Redesigning a minibinder against an LprI domain protein

The target was a protein containing a lysozyme inhibitor LprI N-terminal domain. Its binding site was a largely helical surface formed by two separate stretches of the chain.

Target sequence: MKGNTRIAAPLGLLLLALAPFAQAQQDGTAPAAACLSRNQVTSGTSPATLMNALPRCVQDGRMQDAIDLYNIAGVFAHFDRQRVADETGHGAYNALKAMAGSAMGEENLGRFDSALKAQLSPDKAPAYVAGICTFSKRMGPPSYTPTYMLAHGMSNFTGKGGGLVPGFDPASAWQATLSQYLKCPG

Starting binder, 65 residues: MDEVMKKVYDRLSKFLSDEELQKLFKRFYPVIVAFVEENNIDDMSDEELVYQLSSALYVHRQQNQ

Structure prediction before any mutation:
Amino acid sequence: MKGNTRIAAPLGLLLLALAPFAQAQQDGTAPAAACLSRNQVTSGTSPATLMNALPRCVQDGRMQDAIDLYNIAGVFAHFDRQRVADETGHGAYNALKAMAGSAMGEENLGRFDSALKAQLSPDKAPAYVAGICTFSKRMGPPSYTPTYMLAHGMSNFTGKGGGLVPGFDPASAWQATLSQYLKCPG
Amino acid sequence: MDEVMKKVYDRLSKFLSDEELQKLFKRFYPVIVAFVEENNIDDMSDEELVYQLSSALYVHRQQNQ
């Protein structure tokens, strides 16, 4: 191929069938995702939405918001991995991270990485994690359908079943996320 | 092309059995070829490869309903 065609350009797929983003036309002229602050995040805000907004936060000098979106998306993605049966799709959050890094560019990625490391340093991380824990407990379990993960599993194309784990208990999985992934105090 | 296609096969074997990979390649070979021609897969992590390739496969399915 001649490299001029973007893989995402004729985006009919997940965006027409599964994700609202499918309406993005052939050009990148759709409104760029605006930065989101923590108080704009709901239980319905998927990791795809959060990570799509994150580059704008860095570009706008709203680094704390970027750090919050990053960590909240990680919490939500951990919950989602417990409910998505097709393990080949479990890397979706890692892919979203790479895409956000590409979207913000090398300089902004470097600034973000440095700020994130500083926030998660041993002397700052306990207070920060406590804040994320309070936020997450108030939020409750994610309510969105994890299309970003479901749509990107290879079982969709190999003939094996996928979808959500049968009999999934959101309350238990959320509690496990809080206690085991976030290691919330208390 | 054969070398690049073998590279894709080998990287996906982290996630899929040989039986699954053979089925995927048999059914979607031209789509995978187009995907590797349009993208620099060497710049992708394995998770990115799964994510981006699955997007291309979905687009193809929609167009060939």
């Amino acid at each position: 191929m001649k490299g001029n065609t973007r893989i995402a350009a004729p985006l009919g797929l997940l965006l027409l069938a599964l994700a609202p983003f499918a309406q993005a036309q052939q050009d990148g002229t759709a409104p760029a995702a605006a930065c989101l602050s923590r108080n704009q995040v709901t239980s319905g805000t998927s990791p795809a939405t959060l990570m799509n907004a994150l580059p704008r936060c860095v570009q706008d000098g709203r680094m704390q918001d970027a750090i919050d979106l990053y960590n909240i998306a990680g919490v939500f993605a951990h919950f989602d991995r417990q409910r998505v049966a097709d393990e080949t799709g479990h890397g979706a959050y890692n892919a979203l991270k790479a895409m956000a890094g590409s979207a913000m560019g090398e300089e902004n990625l470097g600034r973000f990485d440095s700020a994130l490391k500083a926030q998660l340093s041993p002397d700052k991380a306990p207070a920060y994690v406590a804040g994320i824990c309070t936020f997450s407990k108030r939020m409750g379990p994610p309510s969105y359908t994890p299309t970003y993960m479901l749509a990107h599993g290879m079982s969709n194309f190999t003939g094996k079943g996928g979808g959500l784990v049968p009999g999934f208990d959101p309350a238990s999985a959320w509690q496990a996320t809080l206690s085991q992934y976030l290691k919330c105090p208390g | 092309m054969d070398e690049v296609m073998k590279k894709v096969y080998d990287r996906l074997s982290k996630f899929l059995s040989d039986e699954e990979l053979q089925k995927l390649f048999k059914r979607f070979y031209p789509v995978i070829v187009a995907f590797v021609e349009e993208n620099n897969i060497d710049d992708m992590s394995d998770e990115e490869l799964v994510y981006q390739l699955s997007s291309a496969l979905y687009v193809h399915r929609q167009q060939n309903q």

One stretch of the target, from Thr88 to Met99, offered mostly small side chains along with Asn94. The other presented His152, the hydrophobic pair Met154 and Phe157, and Lys160 in a loop. The binder laid its third helix across both, with support from its first two helices. All structures and outcomes here were computed, and none has been tested experimentally. Each step was made on the best design so far, called the reference, and compared with it.

1. E47D raised predicted affinity and was carried forward. In the binder's third helix, Glu47 had rested against target Gly91 and Asn94. Aspartate kept that packing and added a hydrogen bond to Asn94, probably because the shorter side chain held its carboxylate at a better distance from the amide.

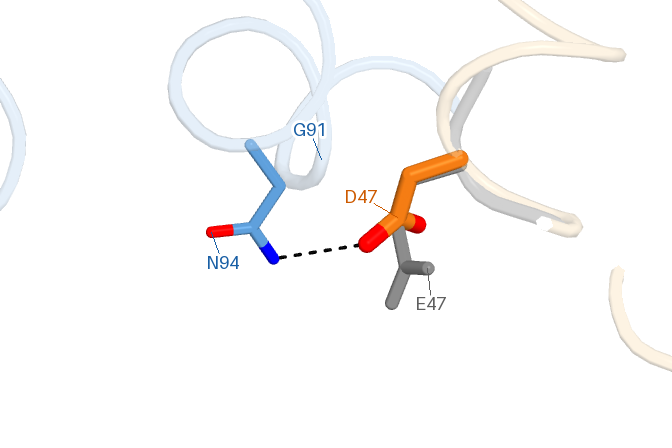
E47D beside target Gly91 and Asn94, with the old side chain gray, the new one orange and target residues blue. Dashes in these pictures mark polar contacts in a single prediction; a bond that most other predictions lack is treated as absent in the text.

2. With E48V+S55K, predicted affinity fell and the reference stood. Both replacements lay in the third helix. Val48 touched target Ala95 but no longer reached Ala98, and Lys55 only grazed target His152, to which serine had hydrogen-bonded. His152 bonded instead to binder Ser54 and the backbone of Tyr51. Either replacement could have caused the loss.

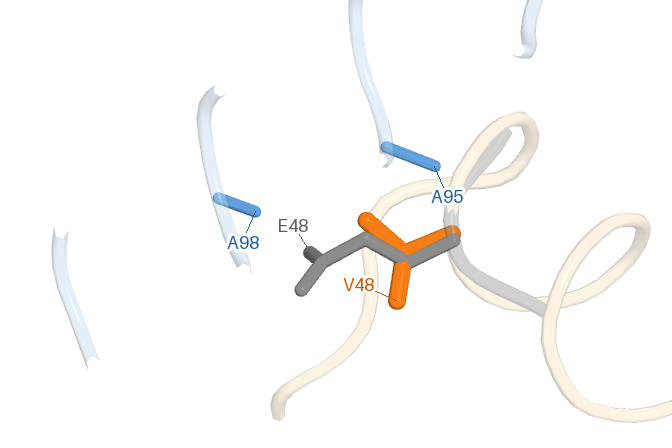
E48V with target Ala95 and Ala98.

3. Predicted affinity fell sharply with D47K. Lysine gave up the contacts with target Gly91 and Asn94 and merely brushed Glu87. The binder shifted, its Val50 leaving target Met154 for Thr88. A long, positive side chain apparently could not occupy the place that suited aspartate.

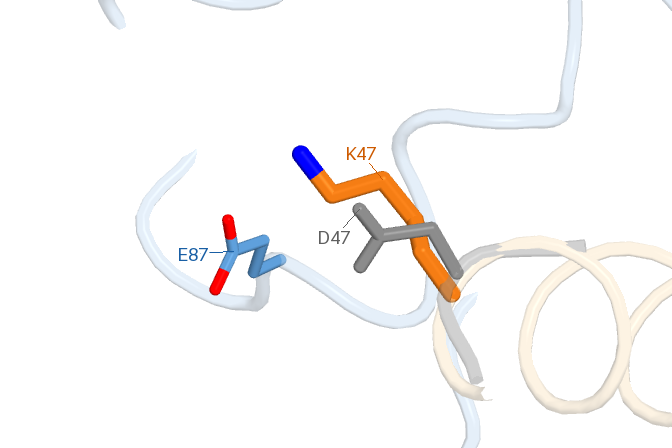
D47K near target Glu87, with the old binder overlaid on the new pose.

4. V59M left predicted affinity about the same and was not kept. The pose moved, but neither side chain at this third-helix position made lasting contact with the target, which may explain the indifference.

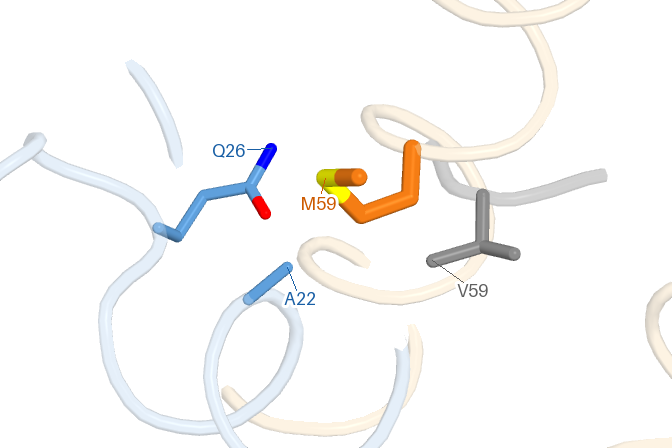
V59M with target Ala22 and Gln26.

5. D47T brought a large fall in predicted affinity. Threonine had no stable target contact, and as the binder moved, its Tyr51 slid from target Ala92 and Ala95 to His90 and Gly91. Being short and polar was evidently not enough to stand in for aspartate at target Asn94.

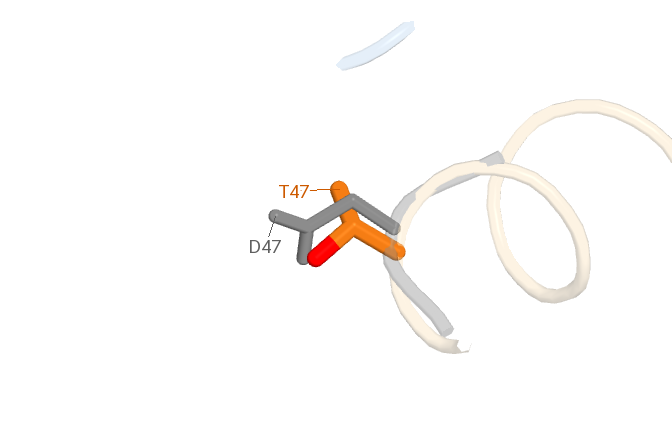
D47T, with the old binder superimposed on the new pose.

6. D47H+A56N also lowered predicted affinity greatly. His47 still lay against target Gly91 and Asn94 but lacked the hydrogen bond, while position 56, further along the helix, engaged the target neither before nor after. Asparagine, a poor helix former, may have contributed, but every replacement of Asp47 had lost both the bond and much predicted affinity.

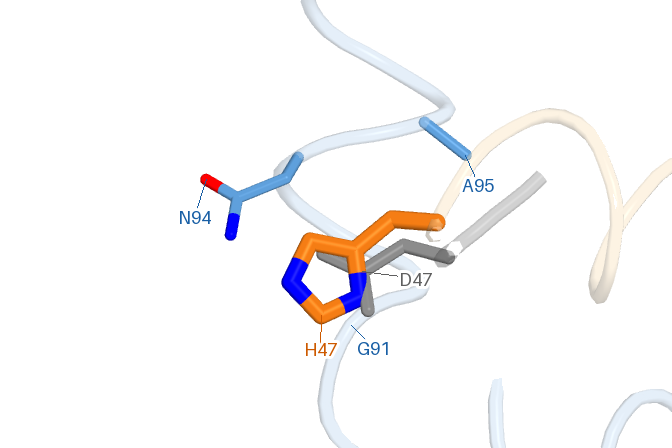
D47H with target Gly91, Asn94 and Ala95.

7. In the first helix, L12H+F15H sent predicted affinity steeply down. His15 retained phenylalanine's contact with target Thr88, and His12 reached target Met154, which leucine had not, so the contacts did not account for the fall. Polar rings in place of hydrophobic side chains may have disturbed the binder's own core.

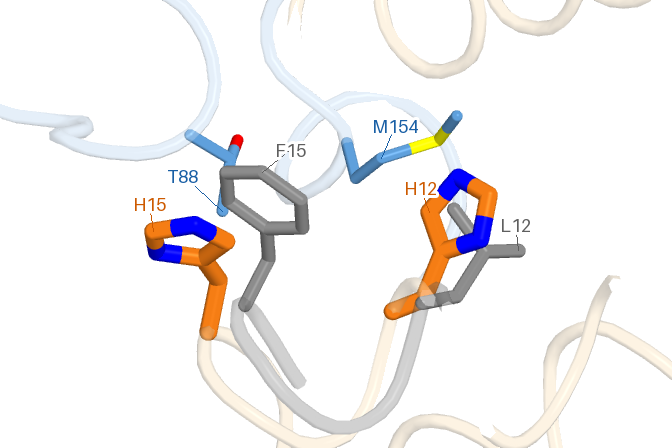
L12H+F15H with target Thr88 and Met154.

8. Predicted affinity hardly moved with R27V, and arginine stayed. In the second helix, Arg27 had only skimmed target Phe157, and valine made no persistent contact, so there was seemingly little to lose.

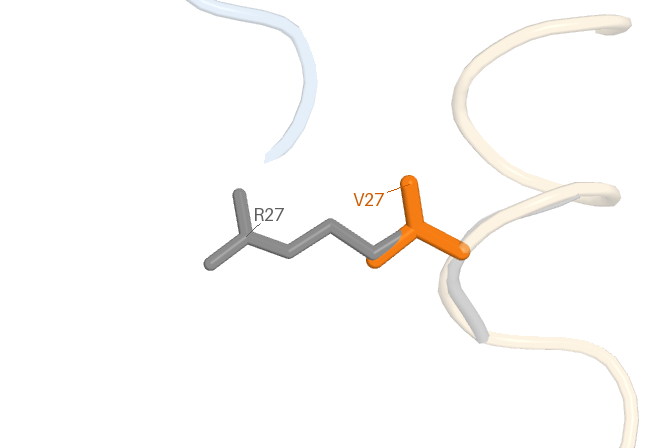
R27V, with the old binder overlaid on the new pose.

9. S55L caused a steep fall in predicted affinity. Leucine leaned on target His152 in place of serine's hydrogen bond, and His152 again bonded to binder Ser54 and the Tyr51 backbone. Further away, binder Glu20 lost its salt bridge to target Lys160. Together with step 2, this suggested that bulk at position 55 was hard to accommodate.

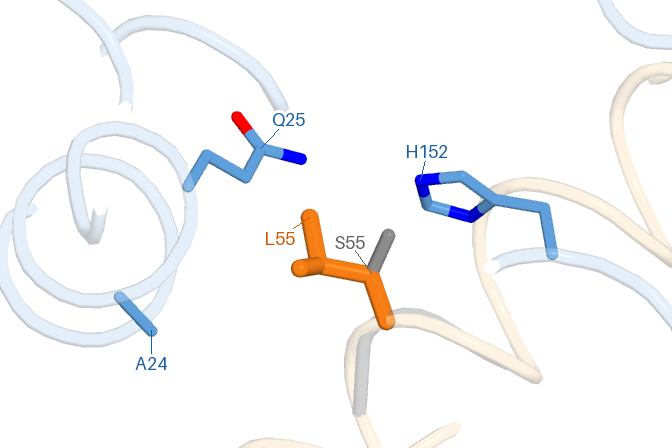
S55L with target Ala24, Gln25 and His152, the old binder superimposed on the new pose.

10. F15S+L57I lowered predicted affinity. Ser15 scarcely reached target Thr88, and Ile57, in the third helix, held target Phe157 but let go of Met154. New contacts elsewhere, including binder Leu24 against Met154, did not compensate. Thinner hydrophobic packing was a plausible cause, though it could not be assigned to one replacement.

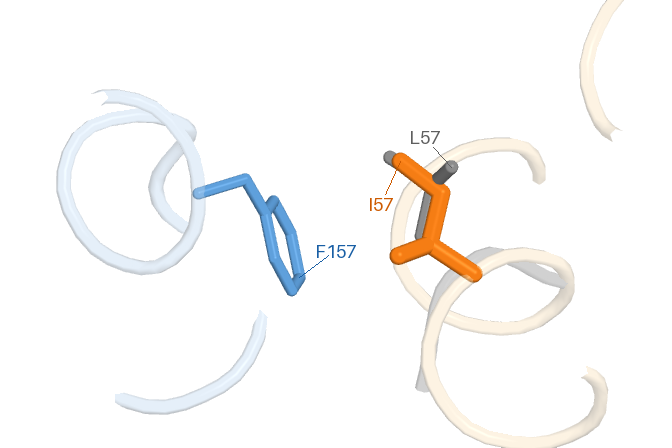
L57I beside target Phe157, with the old binder overlaid on the new pose.

11. Q52R made no appreciable difference to predicted affinity and was dropped. Gln52, in the third helix, had made only glancing contact with target Met99, and arginine found no regular partner. Binder Glu48 also parted from target Ala98, at little apparent cost.

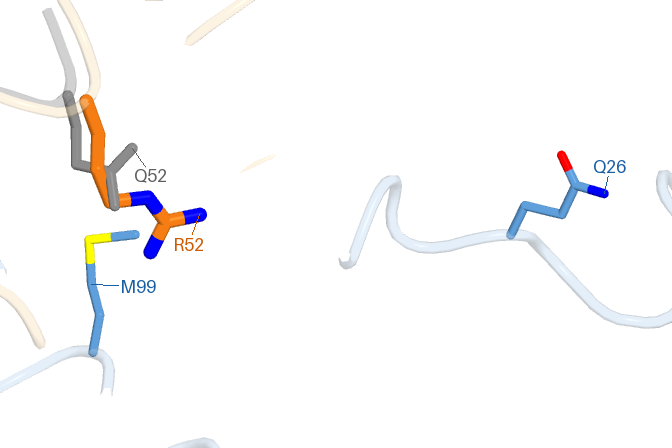
Q52R with target Gln26 and Met99.

12. Predicted affinity rose with E48L+S55G, which became the reference. Leu48 lay against target Ala95 and Met99, where glutamate had met Ala95 and Ala98, putting a hydrophobic side chain on a nonpolar patch. Gly55 gave up serine's hydrogen bond to target His152. In the shifted pose, binder Ser54 bonded to both the side chain and backbone of His152, and the Tyr51 backbone bonded to it too. Similar bonds had accompanied losses in steps 2 and 9, although the one to the histidine's backbone was new. Glycine may have allowed a closer fit, but its contribution could not be separated from leucine's.

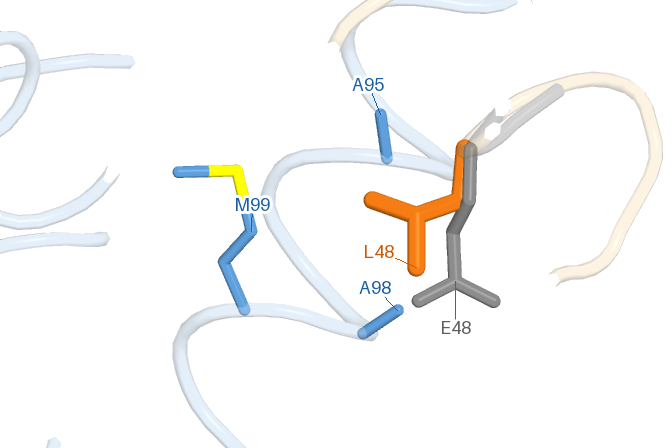
E48L with target Ala95, Ala98 and Met99, the old binder superimposed on the new pose.

13. After V59K, predicted affinity was essentially unchanged, so valine remained. Like methionine earlier, lysine found no lasting hold on the target. A shift in pose brought binder Tyr58 against target Ala151 without evident benefit.

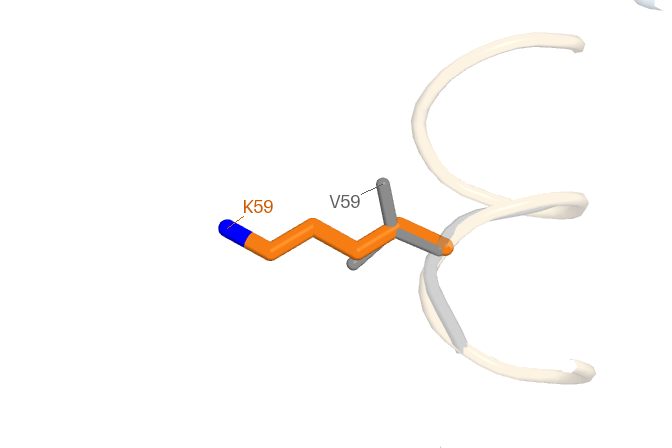
V59K, with the old binder overlaid on the new pose.

14. L57F+Y58N raised predicted affinity, and both replacements were carried forward. In the reference, Leu57 had touched only target Phe157, whereas the larger Phe57 spanned Met154 and Phe157. Tyr58 had just grazed Phe157, while Asn58 packed against it and hydrogen-bonded to the backbone of target Ala151. The pose shifted, also bringing binder Ser54 against Phe157. Broader hydrophobic coverage, the new bond or both could have produced the gain.

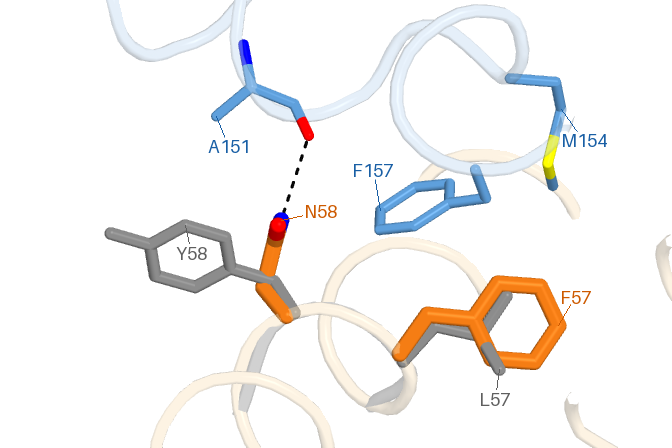
L57F+Y58N with target Ala151, Met154 and Phe157, the old binder superimposed on the new pose.

15. Predicted affinity held level with F15H+E20D, and the pair was not adopted. Position 15 was by now marginal to target Thr88 with either ring. In the second helix, Asp20 preserved glutamate's packing against target Thr158 and Lys160, including the salt bridge. The tolerance of His15 hinted that L12H had been the costly part of step 7, although the reference had since changed.

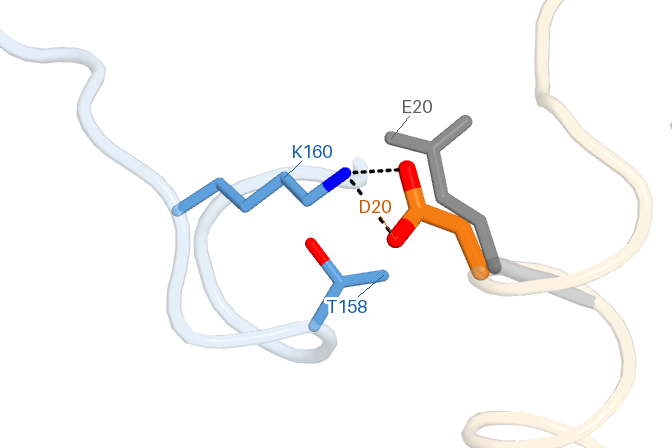
E20D with target Thr158 and Lys160.

16. L24F cut predicted affinity severely. Leu24, in the second helix, had contacted target Phe157, and phenylalanine reached Met154 as well. But the binder moved: its Phe28 lost Phe157, its Phe57 lost Met154, and its Ser54 lost a hydrogen bond to target His152. The extra ring seemed to crowd a patch that was already well filled.

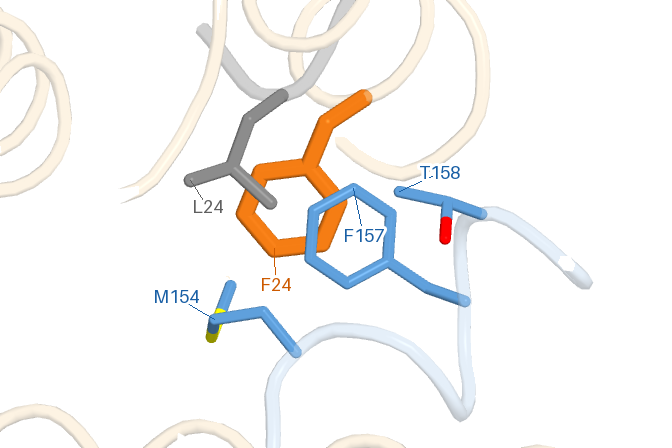
L24F with target Met154, Phe157 and Thr158.

17. L21V left predicted affinity much as it was, and the reference was retained. Neither side chain at this second-helix position stayed in touch with the target. The pose shifted and binder Leu24 met target Thr158, to no clear effect.

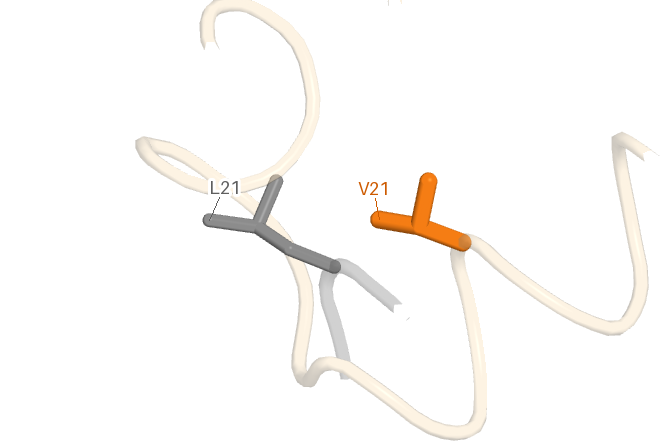
L21V, with the old binder overlaid on the new pose.

The best design came from step 14 and carried E47D+E48L+S55G+L57F+Y58N. Its predicted affinity was far above that of the start, and its interface was modelled with confidence.

Final sequence: MDEVMKKVYDRLSKFLSDEELQKLFKRFYPVIVAFVEENNIDDMSDDLLVYQLSGAFNVHRQQNQ

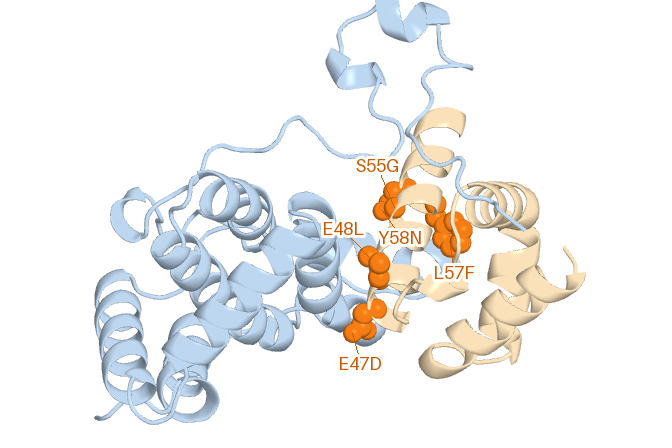
The whole final complex, with the target pale blue, the binder pale orange and side chains that differ from the start as orange spheres.

The predictions favored an interface carried by the binder's third helix. At one end, they preferred aspartate at 47, hydrogen-bonded to target Asn94, and leucine at 48 on the Ala95, Ala98 and Met99 patch, tested together with glycine at 55. In the middle, binder Val50 covered target Met154, while Tyr51 and Ser54 held His152. Further along, the favored pair was an aromatic Phe57 across target Met154 and Phe157 and a polar Asn58 at the Ala151 backbone, with binder Arg61 bonding to the target's Asn156 backbone. From the second helix, Leu24 and Phe28 flanked target Phe157, and either acidic residue at 20 paired with Lys160. The predictions disfavored lysine or threonine at 47, leucine at 55 and phenylalanine at 24. Less certainly, since these came in pairs, they also argued against histidine at 47 or 12, lysine at 55, and reduced packing at 15 and 57.